Engineer: This site on a nucleotidyltransferase domain protein from Actinomycetota puts greasy side chains beside charged ones and exposed backbone. How does a minibinder cover the first while satisfying the rest?

Target: MYPAAAHPACVRYDTHMTSREAIRRLNRDRKKLRALHVLHIAVFGSTARDEATPHSDVDLLVEFEPGAPVGLFAYVRLLDHLADVMNSRIDLATPGALRPEMRDEIMAEAIRAF

Starting binder: SPLYYVRRFMEEKYEKEDPEKGKKPMKALDRMEKILEKLEDPNLSKEERKEYLAELLAILKKNPELDKDFPFFQ

A model of the two together, with the target as the first chain:
């Protein structure tokens, strides 16, 4: 029943976040995310590669609507909301805040919800 | 972190206008940077995350000049 090391199938990981489930949740929440100024949102990192565990952060790449009044408060509101939507820890990034050496790789692996 | 760009903007602004006016927002940025570092901790509980986010929001309400729509959020 319990030895995770003896059974490679995800014993004890039946609640882990898959890329498909993450995308589904984001699309279900699109109207609220639009109200928070989100133009595009994508999943990257371990969730996008379907390597996430129940303890993994969900890495999200967000692009805000051009001209939207997004400051730190709006950023924090979005972070808090996404943590609730995903029922997970969130690592939130924007394209402009990505390190230049990582930008191309992250953009290439990202799976866009909308 | 977006705080790096906000800090740089505020340093340039208050250096030219009045360095004494910059002390409060710089202390707020120092605390906010520590909060964001904590939020990156993979072992952070959901309860701890909510507490840190609430503290961050409270700081921004007290320091609205830090809550501008800087271009680097795009």
């Amino acid at each position: 029943m319990y030895p995770a090391a003896a059974h490679p199938a995800c014993v004890r990981y039946d609640t882990h976040m898959t890329s498909r489930e993450a995308i589904r949740r984001l699309n279900r929440d699109r109207k609220k995310l639009r109200a928070l100024h989100v133009l595009h949102i994508a999943v990257f990192g371990s969730t996008a590669r379907d390597e996430a565990t129940p303890h993994s952060d969900v890495d999200l790449l967000v692009e805000f609507e051009p001209g939207a009044p997004v400051g730190l408060f709006a950023y924090v509101r979005l972070l808090d909301h996404l943590a609730d939507v995903m029922n997970s820890r969130i690592d939130l990034a924007t394209p402009g805040a990505l390190r230049p050496e990582m930008r191309d790789e992250i953009m290439a692996e990202a799976i866009r919800a909308f | 972190s977006p705080l790096y760009y906000v800090r740089r903007f505020m340093e340039e602004k208050y250096e030219k206008e009045d360095p004494e006016k910059g002390k409060k927002p710089m202390k707020a940025l120092d605390r906010m940077e520590k909060i964001l570092e904590k939020l990156e901790d993979p072992n952070l509980s959901k309860e701890e995350r909510k507490e840190y986010l609430a503290e961050l929001l409270a700081i921004l309400k007290k320091n609205p000049e830090l809550d501008k729509d800087f271009p680097f959020f795009q």

Analyst: It lays its third helix along the target's Leu72, Phe73, Val76 and Asp80, with its tail alongside. All structures and binding changes here are computed, not measured.

Engineer: The binder's Leu60 and Asp67 meet the target's Leu72 and Phe73, the aspartate through backbone hydrogen bonds. If I introduce L60V+D67N, does predicted binding go down?

Analyst: No, it holds steady. Valine and asparagine keep those contacts, which probably explains the tolerance. The starting design stays.

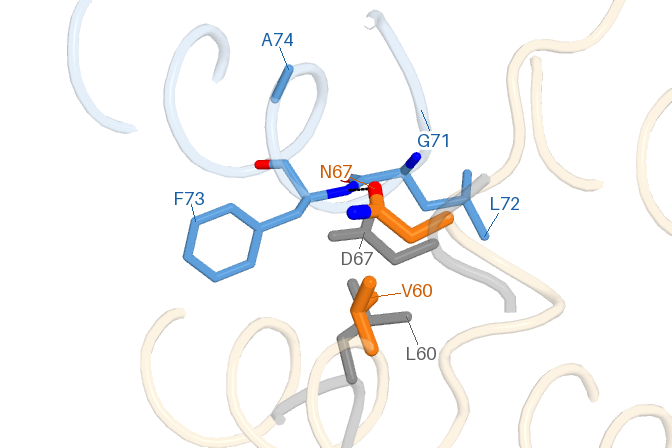
L60V+D67N near target Leu72 and Phe73, with old side chains gray, new ones orange and target residues blue. Dashes in these pictures mark polar contacts in a single prediction; only those that persist from model to model count as bonds in the text.

Engineer: The binder's own Phe73 rests against the target's Val70, Gly71, Leu72 and Tyr75. Is predicted binding lower or higher after F73S?

Analyst: Higher. Serine makes no steady contact, but the pose shifts, bringing binder Phe70 onto target Leu72 and binder Phe72 onto target Tyr75. Removing the ring may let the tail settle better. This becomes the best design so far.

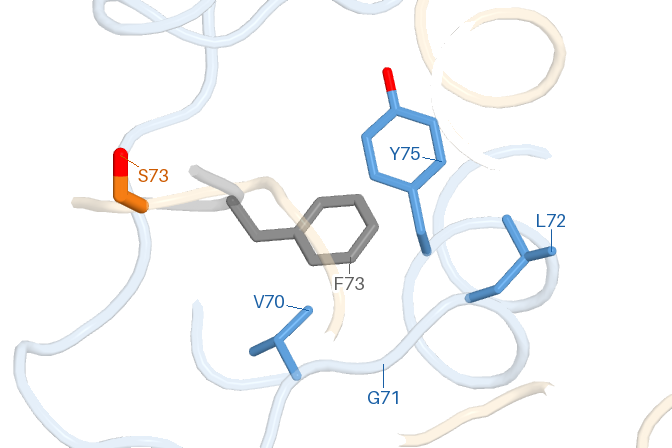
F73S beside target Val70, Gly71, Leu72 and Tyr75.

Engineer: Binder Phe70 covers target Gly71 and Leu72, while binder Pro71 has no steady partner. Evaluate F70N+P71L: better binder, worse binder, or equivalent?

Analyst: Equivalent, as modelled, so it is set aside. Leu71 meets target Leu72 and forms a backbone hydrogen bond with target Val70, which proline cannot donate. That may offset the lost ring, since Asn70 only grazes the target.

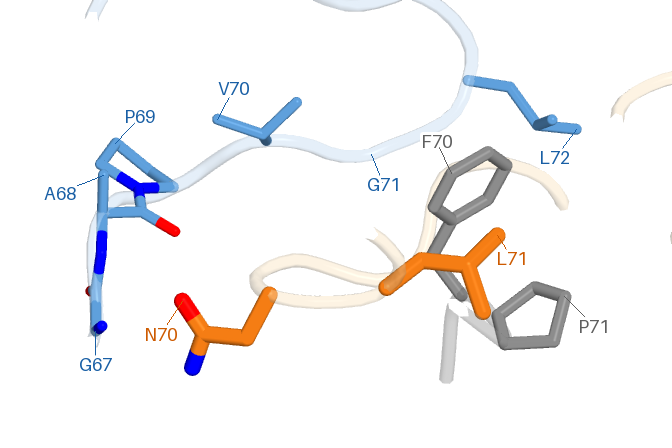
F70N+P71L along target Gly67 to Leu72, with the old binder laid onto the new pose.

Engineer: If I introduce F70N alone, replacing that same ring, does predicted binding go down?

Analyst: Yes, it drops. Asparagine only brushes target Gly71 and Leu72, suggesting that P71L compensates for lost packing in the pair. Phe70 stays.

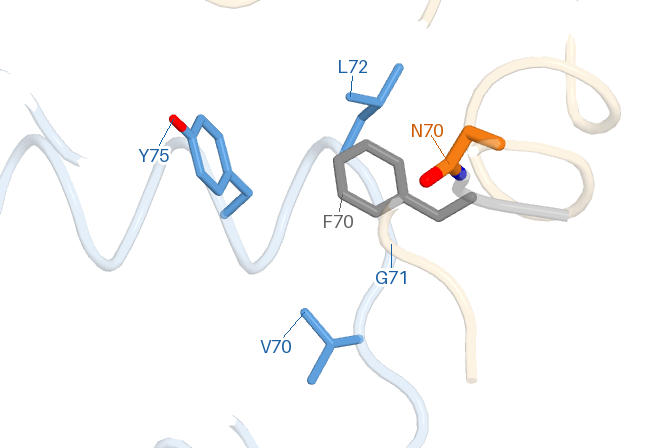
F70N near target Gly71 and Leu72.

Engineer: Binder Pro2 skims target Ile90 to Leu92, binder Phe9 contacts target Leu72, and binder Asp67 bonds to the backbone there. Is predicted binding lower or higher after P2R+F9M+D67E?

Analyst: Much lower, with no reliable placement. The longer glutamate might spoil the backbone bonds, but any of these substitutions could be responsible. None is kept.

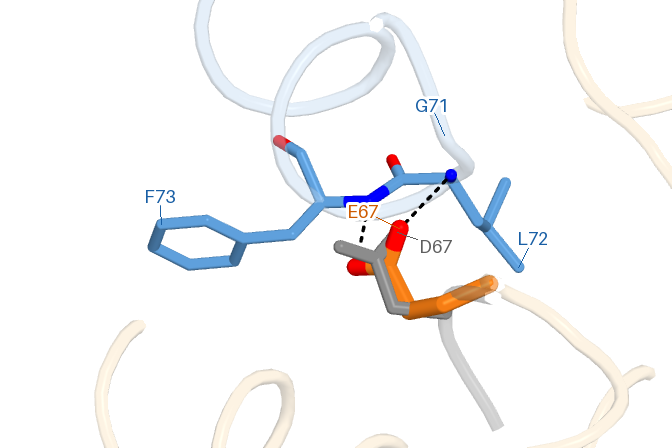
D67E by target Gly71, Leu72 and Phe73.

Engineer: Evaluate P2Y+F70I, again replacing the binder's lightly touching Pro2 and its ring on target Leu72.

Analyst: A far worse binder by prediction, and discarded. It has no trustworthy pose, so contacts cannot explain the loss.

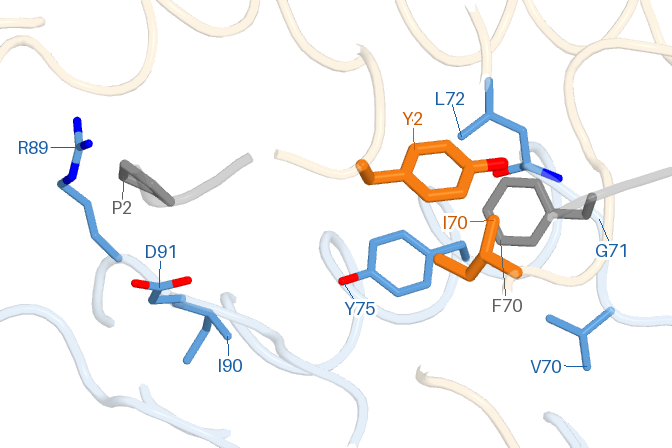
P2Y+F70I laid onto the earlier design's pose, near target Leu72 and Arg89 to Asp91.

Engineer: Binder Tyr5 lies on target Tyr75 and Ala97, and binder Gln74 has no lasting contact. If I introduce Y5F+Q74N, does predicted binding go down?

Analyst: No, it holds steady. Phe5 meets target Leu92, Ala93 and Ala97, and Asn74 bonds to target Phe64's backbone, but binder Phe70 leaves target Leu72. Gains and losses may cancel; neither substitution is retained.

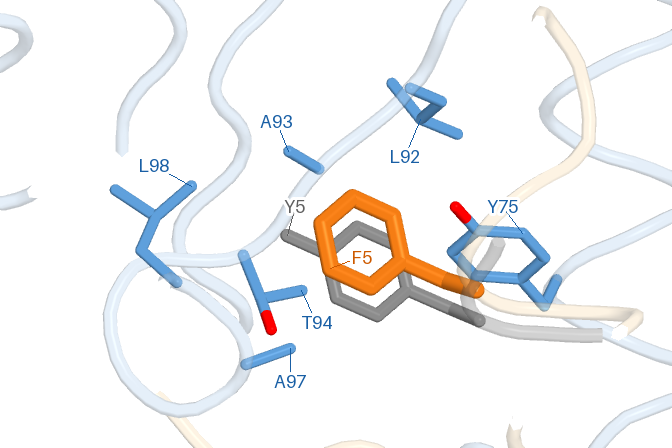
Y5F among target Tyr75, Leu92, Ala93 and Ala97.

Engineer: Binder Leu53, in the third helix, leans on target Asp80. Is predicted binding lower or higher after L53Y?

Analyst: Higher. Tyrosine also reaches target Val76 and Leu79, probably burying greasy surface that leucine misses. It is carried forward.

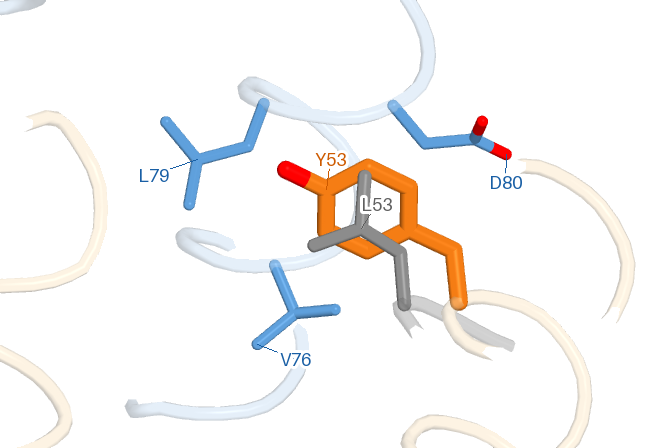
L53Y against target Val76, Leu79 and Asp80.

Engineer: Binder Asp41's backbone bonds to target Arg89, binder Leu57 covers target Phe73, Val76 and Arg77, and binder Phe70 covers target Gly71, Leu72 and Tyr75. Evaluate D41N+L57Y+F70D.

Analyst: Equivalent in the prediction, and not adopted. Tyr57 adds a hydrogen bond to target Asp80, perhaps balancing Asn41's faint contact and Asp70's loss of packing.

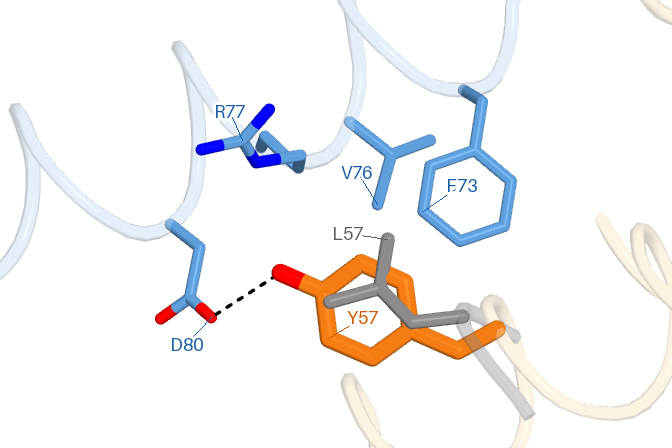
L57Y beside target Phe73, Val76, Arg77 and Asp80.

Engineer: Binder Phe70 still covers that patch, and binder Pro71 remains unengaged. If I introduce F70N+P71L with Tyr53 present, does predicted binding go down?

Analyst: No, it goes up, and both are kept. Leu71 again bonds to target Val70's backbone, while Asn70 skims that loop. The pair's value seems to depend on its background, though the contacts don't show why.

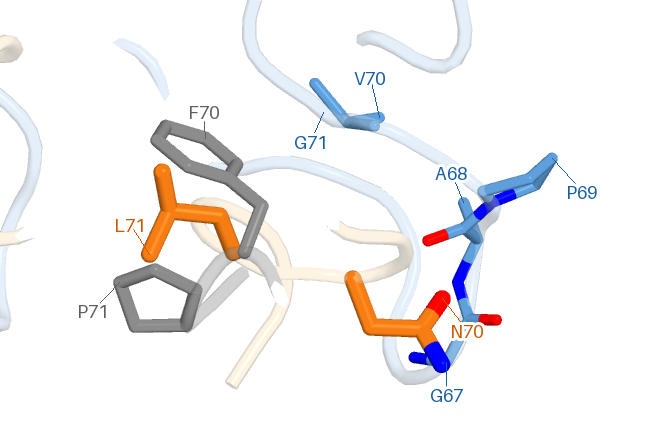
F70N+P71L along target Gly67 to Gly71, with the old binder laid onto the new pose.

Engineer: Binder Leu56 sits on target Val76, and binder Leu71 holds that backbone bond. Is predicted binding lower or higher after L56N+L71M?

Analyst: Much lower. Met71 keeps the bond, but Asn56 disengages, the pose moves, and binder Lys50 loses its salt bridges to target Asp80 and Asp84. A polar group facing valine is the likelier cause. Both leucines stay.

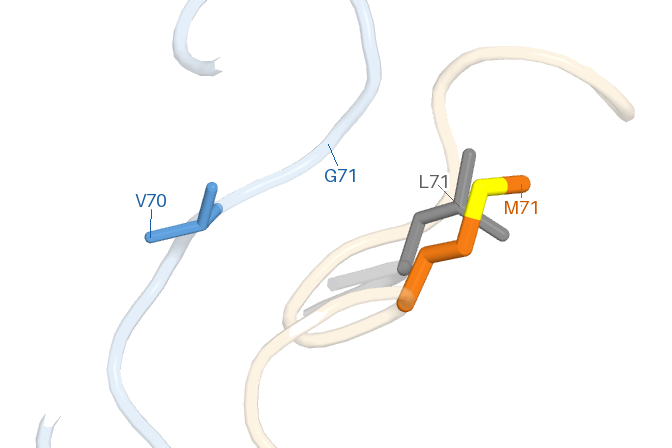
L71M beside target Val70 and Gly71.

Engineer: Binder Leu57 covers target Phe73, Val76 and Arg77, binder Leu60 meets target Leu72 and Phe73, and binder Leu66 grazes target Leu72. Evaluate L57F+L60I+L66I.

Analyst: A better binder, as computed. Phe57 extends to target Asp80, Ile60 keeps its partners, and Ile66 settles against target Leu72. Fuller hydrophobic coverage may explain it, though the credit cannot be divided. All three are kept.

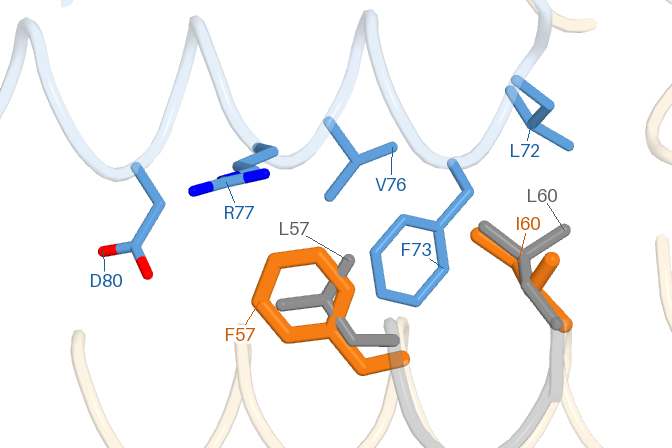
L57F+L60I facing target Leu72, Phe73, Val76, Arg77 and Asp80.

Engineer: Binder Ser73 now bonds to the backbone of target Gly67 and Ala68, and binder Leu56 still meets target Val76. If I introduce L56V+S73K, does predicted binding go down?

Analyst: Yes, sharply. Val56 keeps its partner, but Lys73 lets go, and binder Phe72 loses its backbone bond to target Val70. Lysine may fit that loop poorly, although valine could contribute. Neither is retained.

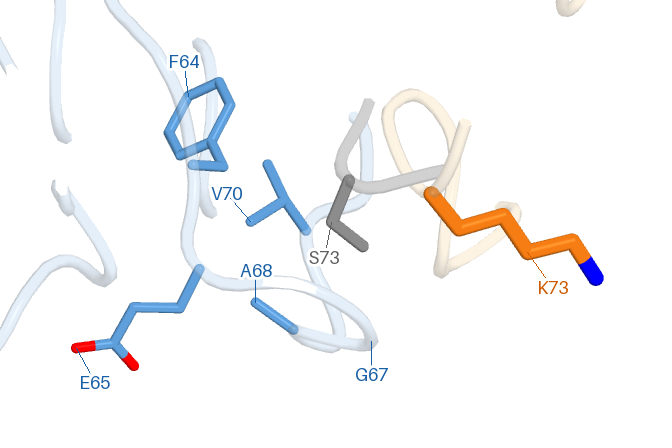
S73K near target Gly67, Ala68 and Val70.

Engineer: Binder Arg49 touches target Ala83 and forms a salt bridge with target Asp84. Is predicted binding lower or higher after R49E+L56Q, which also replaces the leucine on target Val76?

Analyst: Much lower, so it is dropped. The binder shifts, Glu49 loses contact, and Gln56 only brushes target Val76 and Asp80. Charge repulsion and weaker packing are both plausible causes.

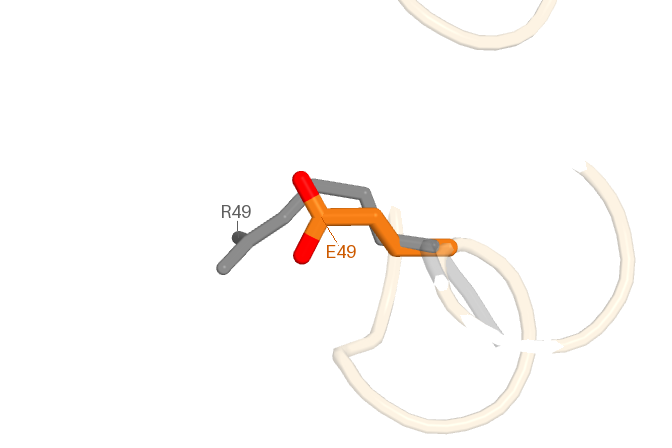
R49E with the old binder laid onto the new pose and no target residue close enough to draw.

Engineer: Binder Asn43 grazes target His55, while binder Leu56 and Phe57 flank target Val76. Evaluate N43F+L56K+F57E.

Analyst: A far worse binder in the model, also dropped. Lys56 pairs with target Asp80, but Phe43 and Glu57 find no steady partner and the pose changes. The salt bridge apparently cannot repay the lost hydrophobic cover.

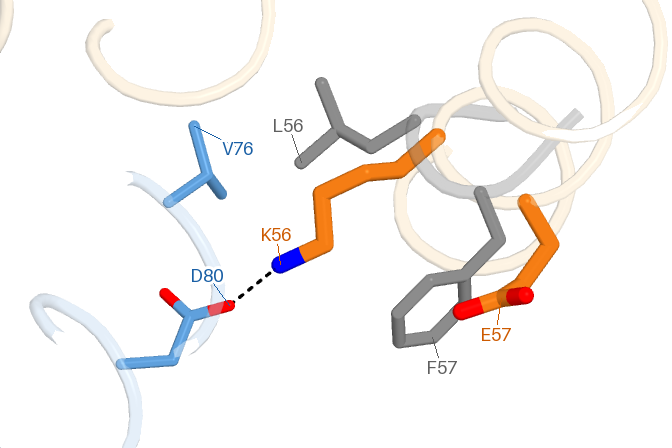
L56K+F57E near target Val76 and Asp80, with the old binder laid onto the new pose.

Engineer: Binder Ile60 rests on target Leu72 and Phe73. If I introduce I60R, does predicted binding go down?

Analyst: Yes, steeply, leaving no credible pose. A long, charged side chain probably cannot be buried where leucine, valine and isoleucine all fit. Ile60 stays.

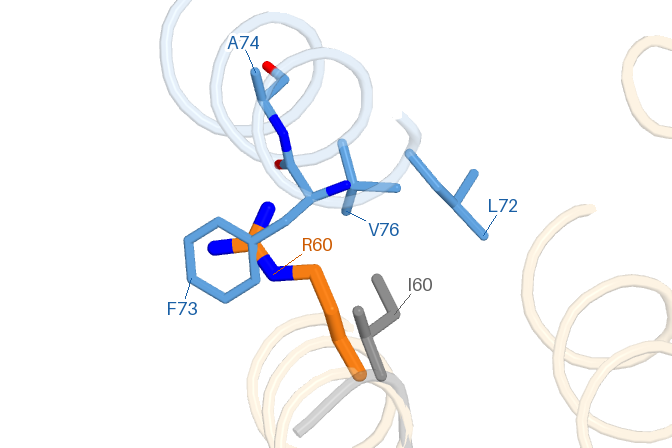
I60R laid onto the earlier design's pose, by target Leu72, Phe73 and Val76.

Engineer: Binder Leu36, in the second helix, has no steady target contact, and binder Tyr53 spans target Val76, Leu79 and Asp80. Is predicted binding lower or higher after L36F+Y53F?

Analyst: Higher, and both are kept. Phe53 holds the same partners, and Phe36 just reaches target Val76 and Leu79. Shedding the hydroxyl or adding bulk could each suit this greasy patch.

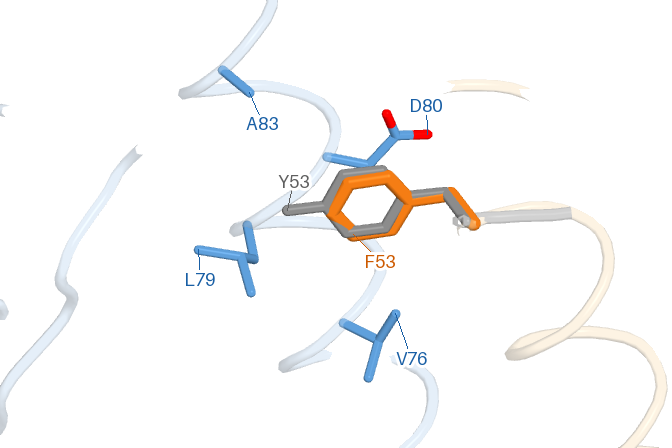
Y53F against target Val76, Leu79, Asp80 and Ala83.

Engineer: Which design is best overall?

Analyst: That last mutant, which has a confidently modelled interface and is predicted to bind far better than the start: SPLYYVRRFMEEKYEKEDPEKGKKPMKALDRMEKIFEKLEDPNLSKEERKEYFAELFAIIKKNPEIDKDNLFSQ

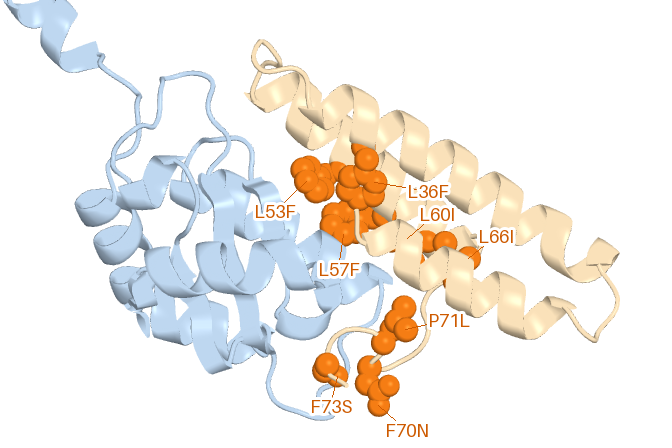
The final complex, with the target pale blue, the binder pale orange and side chains that differ from the start as orange spheres.

Engineer: What does this target want from a binder?

Analyst: The predictions favor hydrophobic cover over its Leu72, Phe73, Val76 and Leu79. On the binder, that means aromatic rings at 53 and 57, leucine at 56, and aliphatic side chains at 60 and 66. At the edge, binder Arg49 and Lys50 complement target Asp80 and Asp84.

The favored tail bonds to target backbone through Asp67, Leu71, Phe72 and a small Ser73. The predictions argue against arginine at binder position 60, and against F70N without P71L. Less certainly, since other substitutions accompany them, they disfavor polar residues at 56, glutamate at 49, 57 or 67, and lysine at 73.